The target was a cupin 2 conserved barrel domain-containing protein from Chlorophyta: MGLAQAKVVTMDDKTTMEITLKPGFDWVKEVSPKLPGCPEWCPANHFGYLQSGTMKINYKDGSTETVNAGSSYNIPPGHLPEVIGDVPCVMVEFSQSTAAVVKEMKD

The starting binder was this nanobody: EVQLVESGGGLVQPGRSLTLSCAASGFPLEFLTMGWYRQAPGKQRELVAAILGSYKGYADSVKGRFTISRDNAKNSIYLQMNSLRPEDTALYYCAASFEFSPDYYWGQGTQVTVSS

Folding the sequences together gives this model.
Amino acid sequence: MGLAQAKVVTMDDKTTMEITLKPGFDWVKEVSPKLPGCPEWCPANHFGYLQSGTMKINYKDGSTETVNAGSSYNIPPGHLPEVIGDVPCVMVEFSQSTAAVVKEMKD
Amino acid sequence: EVQLVESGGGLVQPGRSLTLSCAASGFPLEFLTMGWYRQAPGKQRELVAAILGSYKGYADSVKGRFTISRDNAKNSIYLQMNSLRPEDTALYYCAASFEFSPDYYWGQGTQVTVSS
């Protein structure tokens, strides 16, 4: 079930990842199985900007956060995203690494 | 494009240790789920260990013996393999996938042979 898409763009030594999460996207169903032990919560940090849609972030401690289009976010490990409503969430995430220069990845 | 280069394979005696390395180029590791797979002759490729963010996971057959690690400065992951057994003999592949992508990038593999 492909309710998530990613597109990576490289400009010189800078890399961004454009992510589209469609309504109904379930991280536990779509991403967790790629990892042994099938973690129940996303263990990655996500630093980016929400271009469109509305995204609710659920945290391990039961707290939540809402990200509206036009907002930047820095989401720590231990979360699950939820697409609110019928509008897909489109976001751009930024690499914070100073890793080696990458070549453009063509669509 | 992501390129993955494995190294560190070889012939070792049972009970010994070996460290595999995988250097990634083309993209920073922080966007990637990285892992090690292995394929023995006549068997299907199996996931051995994977890392995403702070999470490290292992197949049951290697828990307690193998440790995956990551060095973001070197854009590399490692597999420390201890207490090696003949059944660990396989071609070991480094693999990478963007977190929200079903597609995988693969190295060419490095052979590990455990034999007395």
């Amino acid at each position: 079930m492909g309710l998530a898409q990613a597109k990576v763009v490289t400009m010189d030594d800078k890399t961004t990842m454009e992510i589209t999460l469609k309504p109904g996207f379930d991280w536990v169903k779509e991403v967790s199985p790629k990892l042994p032990g099938c973690p129940e919560w996303c263990p990655a940090n996500h630093f980016g900007y929400l271009q469109s849609g509305t995204m609710k972030i659920n945290y391990k401690d039961g707290s939540t956060e809402t990200v509206n289009a036009g907002s930047s976010y820095n989401i720590p490990p231990g979360h699950l995203p939820e697409v609110i409503g019928d509008v897909p969430c489109v976001m751009v995430e930024f690499s914070q690494s100073t890793a080696a220069v990458v070549k453009e990845m063509k669509d | 494009e992501v390129q993955l280069v494995e190294s560190g394979g070889g012939l070792v005696q049972p009970g010994r240790s070996l460290t595999l390395s995988c250097a990634a180029s083309g993209f920073p590791l922080e966007f990637l789920t990285m892992g090690w797979y292995r394929q023995a002759p006549g068997k299907q490729r199996e996931l051995v260990a994977a890392i995403l963010g702070s999470y490290k996971g292992y197949a049951d057959s290697v828990k307690g013996r193998f440790t995956i690690s990551r060095d973001n400065a070197k854009n590399s992951i490692y597999l420390q393999m201890n207490s090696l057994r003949p059944e660990d003999t396989a071609l070991y592949y480094c693999a990478a996938s963007f977190e929200f992508s079903p597609d995988y990038y693969w190295g060419q593999g490095t052979q590990v042979t455990v034999s007395s």

Numbering runs sequentially along each chain, without an antibody scheme. Every structure and binding effect here was predicted by computation, and none was measured.

The site had three neighboring parts. The binder's CDR1 lay against target residues around Met17 and Phe94. CDR2 met the target loop running from Leu35 to Ala44. CDR3 reached a hydrophobic patch including target Ile19, Leu21 and Phe25, with Trp27, Lys34 and His46 offering hydrogen bonds nearby. Each design was built on the best one so far, which we will call the reference.

## Design 1: L52F

We begin in CDR2, where Leu52 rested against target Leu35, Pro43 and Ala44. Once L52F was in the sequence, predicted affinity was higher, and this became the reference. Phenylalanine kept the same partners, while binder Ser54 gained a hydrogen bond to the target's Pro43 backbone and binder Tyr55 settled against Pro36. The larger ring probably fitted this loop more snugly.

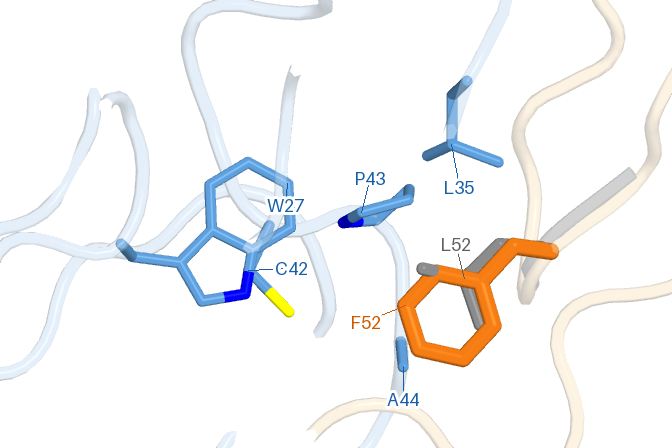
L52F is shown with the old side chain in gray, the new one in orange, and target residues including Leu35, Pro43 and Ala44 in blue. Each close-up shows one of several predicted models, with close polar atoms joined by dashes; the discussion ignores those that don't recur across predictions.

## Design 2: F100D

In CDR3, Phe100 sat among target Ala4, Ile19, Leu21, Phe25, Val31 and His46. F100D was predicted to be strongly unfavorable for binding. No reliable bound structure emerged, but burying a charge among such greasy neighbors would likely be costly.

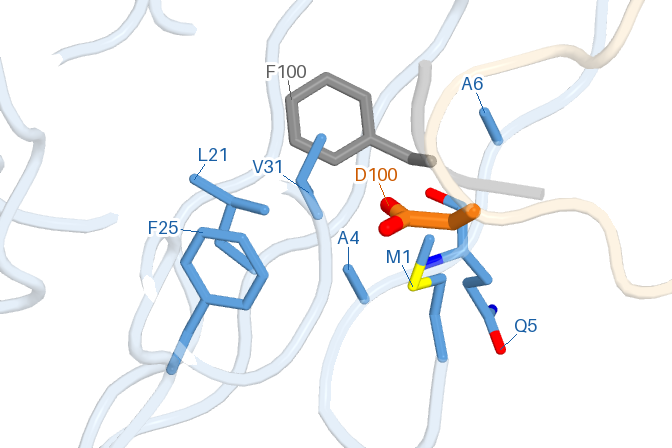
F100D is overlaid on the earlier pose, near target Ala4, Leu21 and Phe25.

## Design 3: E99V

Next door, binder Glu99 hydrogen-bonded to target Trp27 and His46, and through its backbone to Lys34. When E99V was applied, modelled binding went down sharply. The complex could not be placed with confidence; presumably it mattered that valine's side chain cannot accept hydrogen bonds.

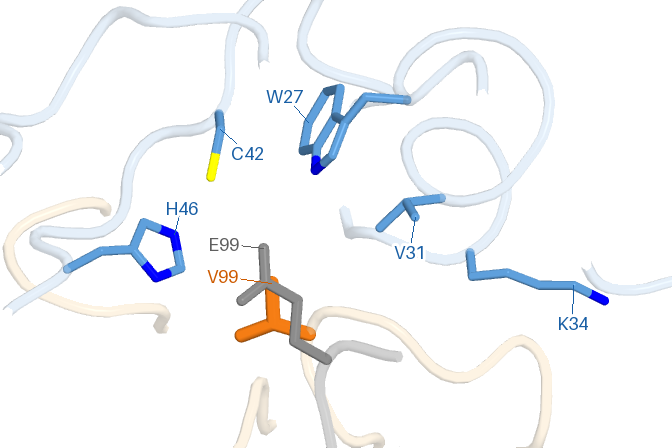
E99V is shown with target Trp27, Lys34 and His46.

## Design 4: E99W

Could a large aromatic replace that same glutamate beside target Trp27 and His46? Predicted binding by the E99W variant trailed the reference badly, and its pose was uncertain. Together with valine, this suggested that bulk could not stand in for the carboxylate.

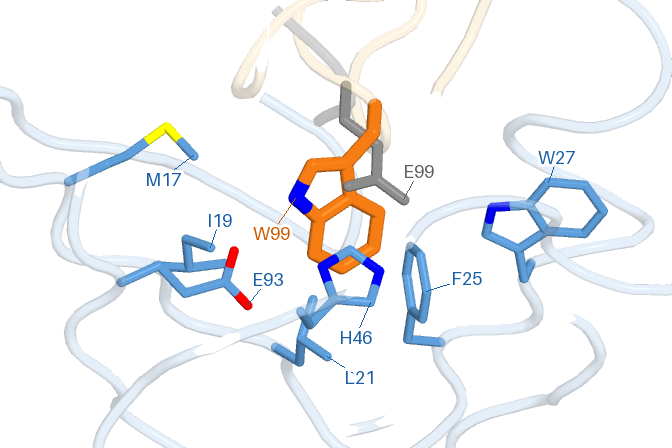
E99W is shown with target Phe25, Trp27 and His46.

## Design 5: Y55F

Tyr55 in CDR2 touched target Leu35, Pro36, Pro39 and Pro43, and hydrogen-bonded to the Pro36 backbone. With Y55F in place, predicted affinity was lower. The ring kept its packing partners but the hydrogen bond disappeared, which pointed to a useful role for the hydroxyl.

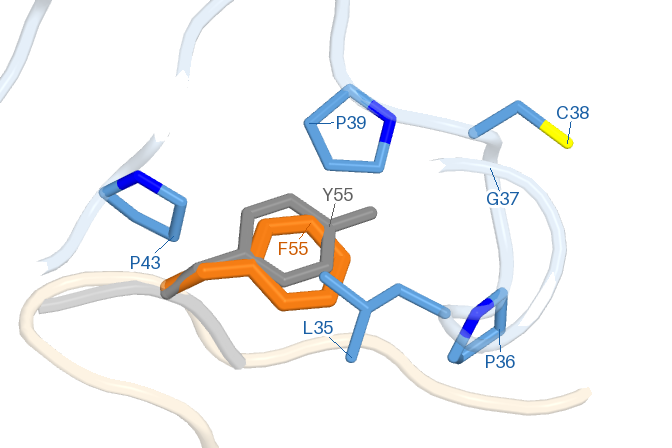
Y55F is shown against target Leu35, Pro36, Pro39 and Pro43.

## Design 6: Y55W+S97D+F100V+Y104Q

This design changed binder Tyr55 on the proline-rich loop and Phe100 in the hydrophobic patch, along with Ser97, which hydrogen-bonded to target Lys34, and Tyr104, which grazed it. The combination was computed to be highly unfavorable and gave no trustworthy pose. Shrinking Phe100 was a plausible cause, but no substitution was isolated.

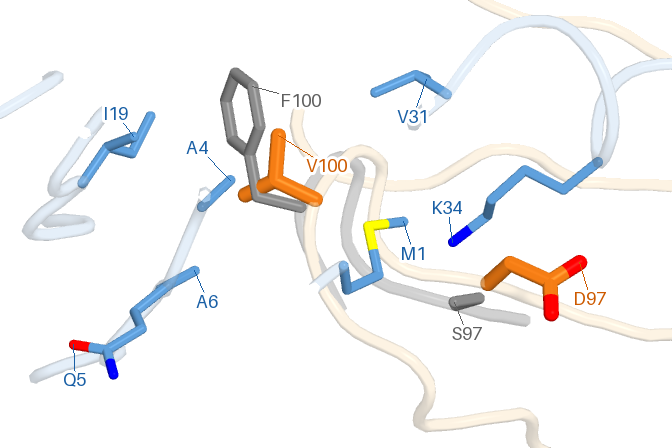
F100V and S97D are shown with target Ala4, Ile19, Val31 and Lys34.

## Design 7: P28Y+F31N+F52Y+Y58W

In CDR1, Pro28 touched target Thr15 and Ser95, while Phe31 covered Thr15 to Met17 and Glu93 to Ser95. In CDR2, Phe52 met target Leu35, Pro43 and Ala44, and Tyr58 brushed Pro36. When all four were replaced, predicted binding fell steeply. With no dependable structure, lost aromatic packing at position 31 was only one possible explanation.

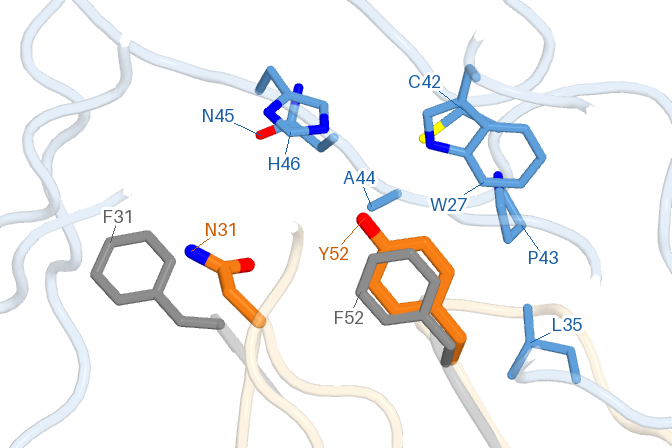
F31N and F52Y are overlaid on the earlier pose, with target Leu35, Pro43 and Ala44.

## Design 8: F31V

Here binder Phe31 changed alone, over those same two stretches of target. Predicted binding by the F31V variant fell short of the reference. Valine reached only target Met17, apparently too short to span the surface. New packing by binder Glu99 on target Val31, and binder Tyr104 on target Lys34, did not make up the difference.

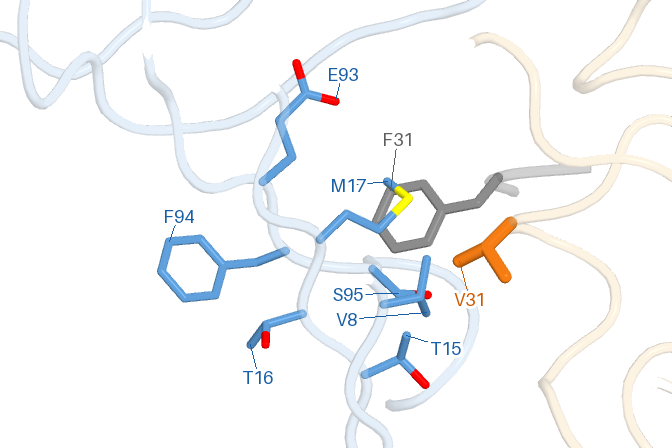
F31V is shown with target Met17, Glu93, Phe94 and Ser95.

## Design 9: E30L+G57I+E99V+F100W

Binder Glu30 leaned on target Ser95 and Gly57 skimmed target Pro36, while Glu99 and Phe100 held their polar and hydrophobic partners. Once these substitutions were in, expected affinity was far lower, and the binding geometry was unresolved. E99V had been damaging alone and may have been enough here.

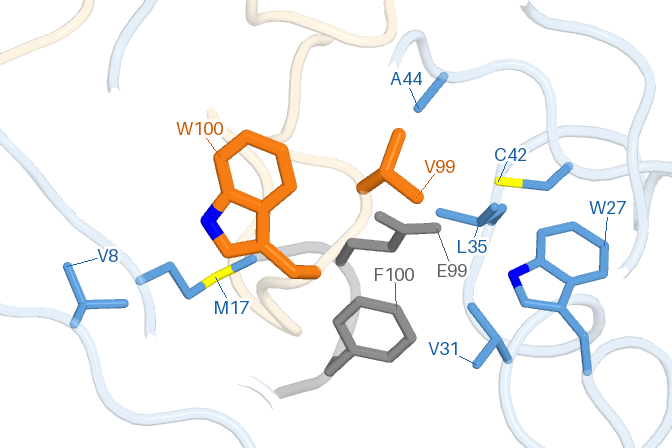
F100W and E99V are shown with target Met17, Trp27 and Val31.

## Design 10: T33I

Thr33 in CDR1 lay against target Leu35. T33I was predicted to be favorable for binding, and it joined L52F in the reference. Isoleucine contacted target Lys34 instead, perhaps suiting the hydrocarbon stem of that lysine. Binder Glu99 and Tyr104 gained packing on target Val31 and Lys34, respectively, while binder Phe31 lost touch with Thr16.

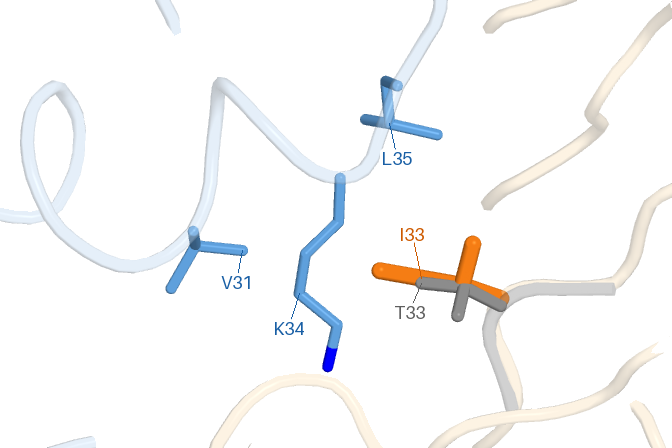
T33I is shown beside target Val31, Lys34 and Leu35.

## Design 11: G57V+S97G+F100V

Binder Gly57 scarcely reached target Pro36, Ser97 bonded to target Lys34, and Phe100 filled the hydrophobic patch. When this set was applied, computed binding dropped a long way. Val57 met target Pro36, but Gly97 had no stable partner and Val100 reached only Ala4 and Ala6. Binder Ile33 and the Phe98 backbone also let go of Lys34, and Tyr55 of Leu35. The smaller CDR3 side chains may have loosened the wider interface.

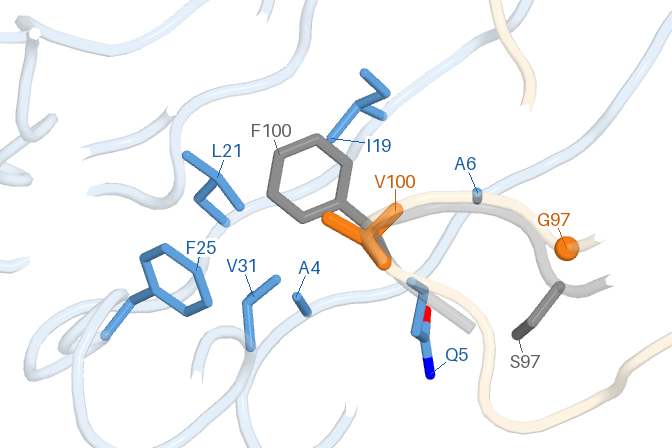
F100V and S97G are shown with target Ala4, Ala6, Ile19 and Phe25.

## Design 12: E30Q+G57V+F98W+E99I

Binder Glu30 contacted target Ser95 and Gln96, Gly57 lay just within reach of Pro36, Phe98 met Val8 and Lys34, and Glu99 bonded to Trp27, His46 and Lys34. Predicted binding by this variant lagged far behind the reference. Gln30 bonded to the target's Phe94 and Gln96 backbones, Val57 touched Pro36, and Trp98 rested on Ala6 and Met17. Ile99, however, kept only its packing on target Val31, so the missing glutamate bonds were again the leading suspect.

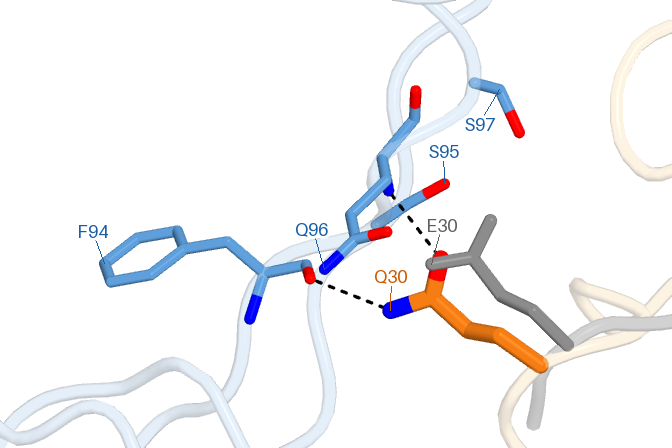
E30Q is shown with target Phe94, Ser95 and Gln96.

## Design 13: A50V

Ala50 in CDR2 sat against target Pro36. With A50V in the sequence, predicted affinity was lower. Valine touched the same proline, so the contacts did not explain the loss, though crowding was possible.

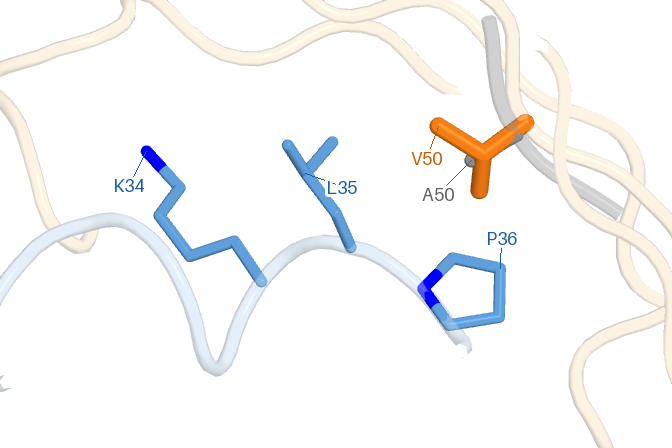
A50V is shown with target Lys34, Leu35 and Pro36.

## Design 14: I33D

Binder Ile33 rested on target Lys34, so what would an acid do there? I33D was predicted to be very unfavorable for binding, and no convincing pose was found. Isoleucine now ranked above both threonine and aspartate, suggesting that nonpolar packing mattered more here than an opposite charge.

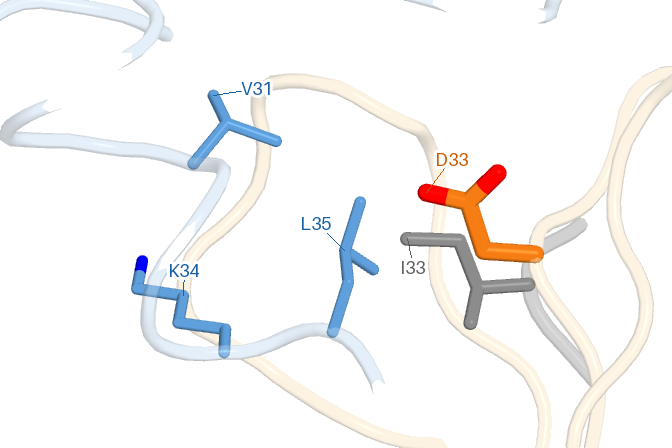
I33D is shown beside target Val31, Lys34 and Leu35.

## Design 15: E30D+F31M+S54T

Binder Glu30 touched target Ser95 and bonded to the Gln96 backbone. Binder Phe31 covered Met17 and Glu93 to Ser95, and Ser54 bonded to the target's Pro43 backbone. When the three substitutions were applied, predicted binding went up, and all entered the reference.

Those contacts survived, while Asp30 added a hydrogen bond to target Ser95 and Thr54 reached target Pro77. Methionine, unlike valine, seemed long enough to cover for phenylalanine. The gain could not be assigned to any one change.

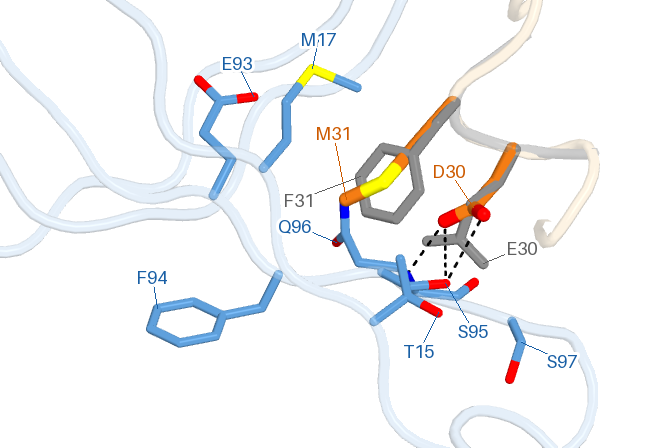
F31M and E30D are shown with target Met17, Phe94, Ser95 and Gln96.

## Design 16: L32F+S97T+F98S+P102D

Binder Leu32 and Pro102 had no lasting contact with the target. Ser97 bonded to target Lys34, as did the backbone of Phe98, whose ring lay on Val8 and Met17. Predicted binding by this variant surpassed that of the reference, and it was kept.

Phe32 now covered target Val8 and Met17, perhaps taking over from the ring at 98. Ser98 retained Met17 and the backbone bond, Thr97 packed against Lys34, and Asp102 touched target Met1 and bonded to its backbone. Binder Phe100 traded target Val31 for Met17 and gained a backbone bond with Gln5, while binder Phe27 lost Val8 and Thr15. Again, the credit belonged to the set.

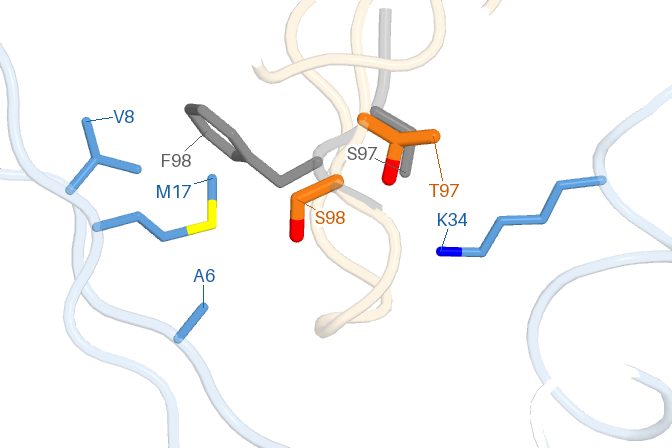
F98S and S97T are shown with target Val8, Met17 and Lys34.

## What the predictions favored

Design 16 was the best overall, with a confidently modelled interface and predicted binding far better than at the start. It carried E30D+F31M+L32F+T33I+L52F+S54T+S97T+F98S+P102D.

Its sequence was: EVQLVESGGGLVQPGRSLTLSCAASGFPLDMFIMGWYRQAPGKQRELVAAIFGTYKGYADSVKGRFTISRDNAKNSIYLQMNSLRPEDTALYYCAATSEFSDDYYWGQGTQVTVSS

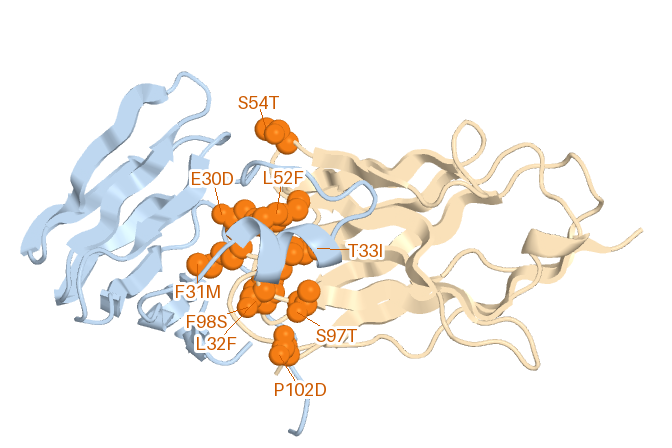
The final complex is shown with the target in pale blue, the binder in pale orange, and side chains that differ from the start as orange spheres.

In CDR3, the predictions favored glutamate at 99, bonded to target Trp27 and His46, beside phenylalanine at 100 in the hydrophobic patch. Along the target's proline-rich loop, they favored a small alanine at binder position 50, phenylalanine at 52 and tyrosine, with its hydroxyl, at 55. In CDR1, they favored a nonpolar side chain with reach at 31 and isoleucine at 33 against target Lys34. Binder Asp30, Phe32, Thr54, Thr97, Ser98 and Asp102 were supported only in combinations.

The changes to avoid, by these predictions, were hydrophobic replacements at 99, aspartate at 33 or 100, short side chains at 31 or 100, and extra bulk at 50.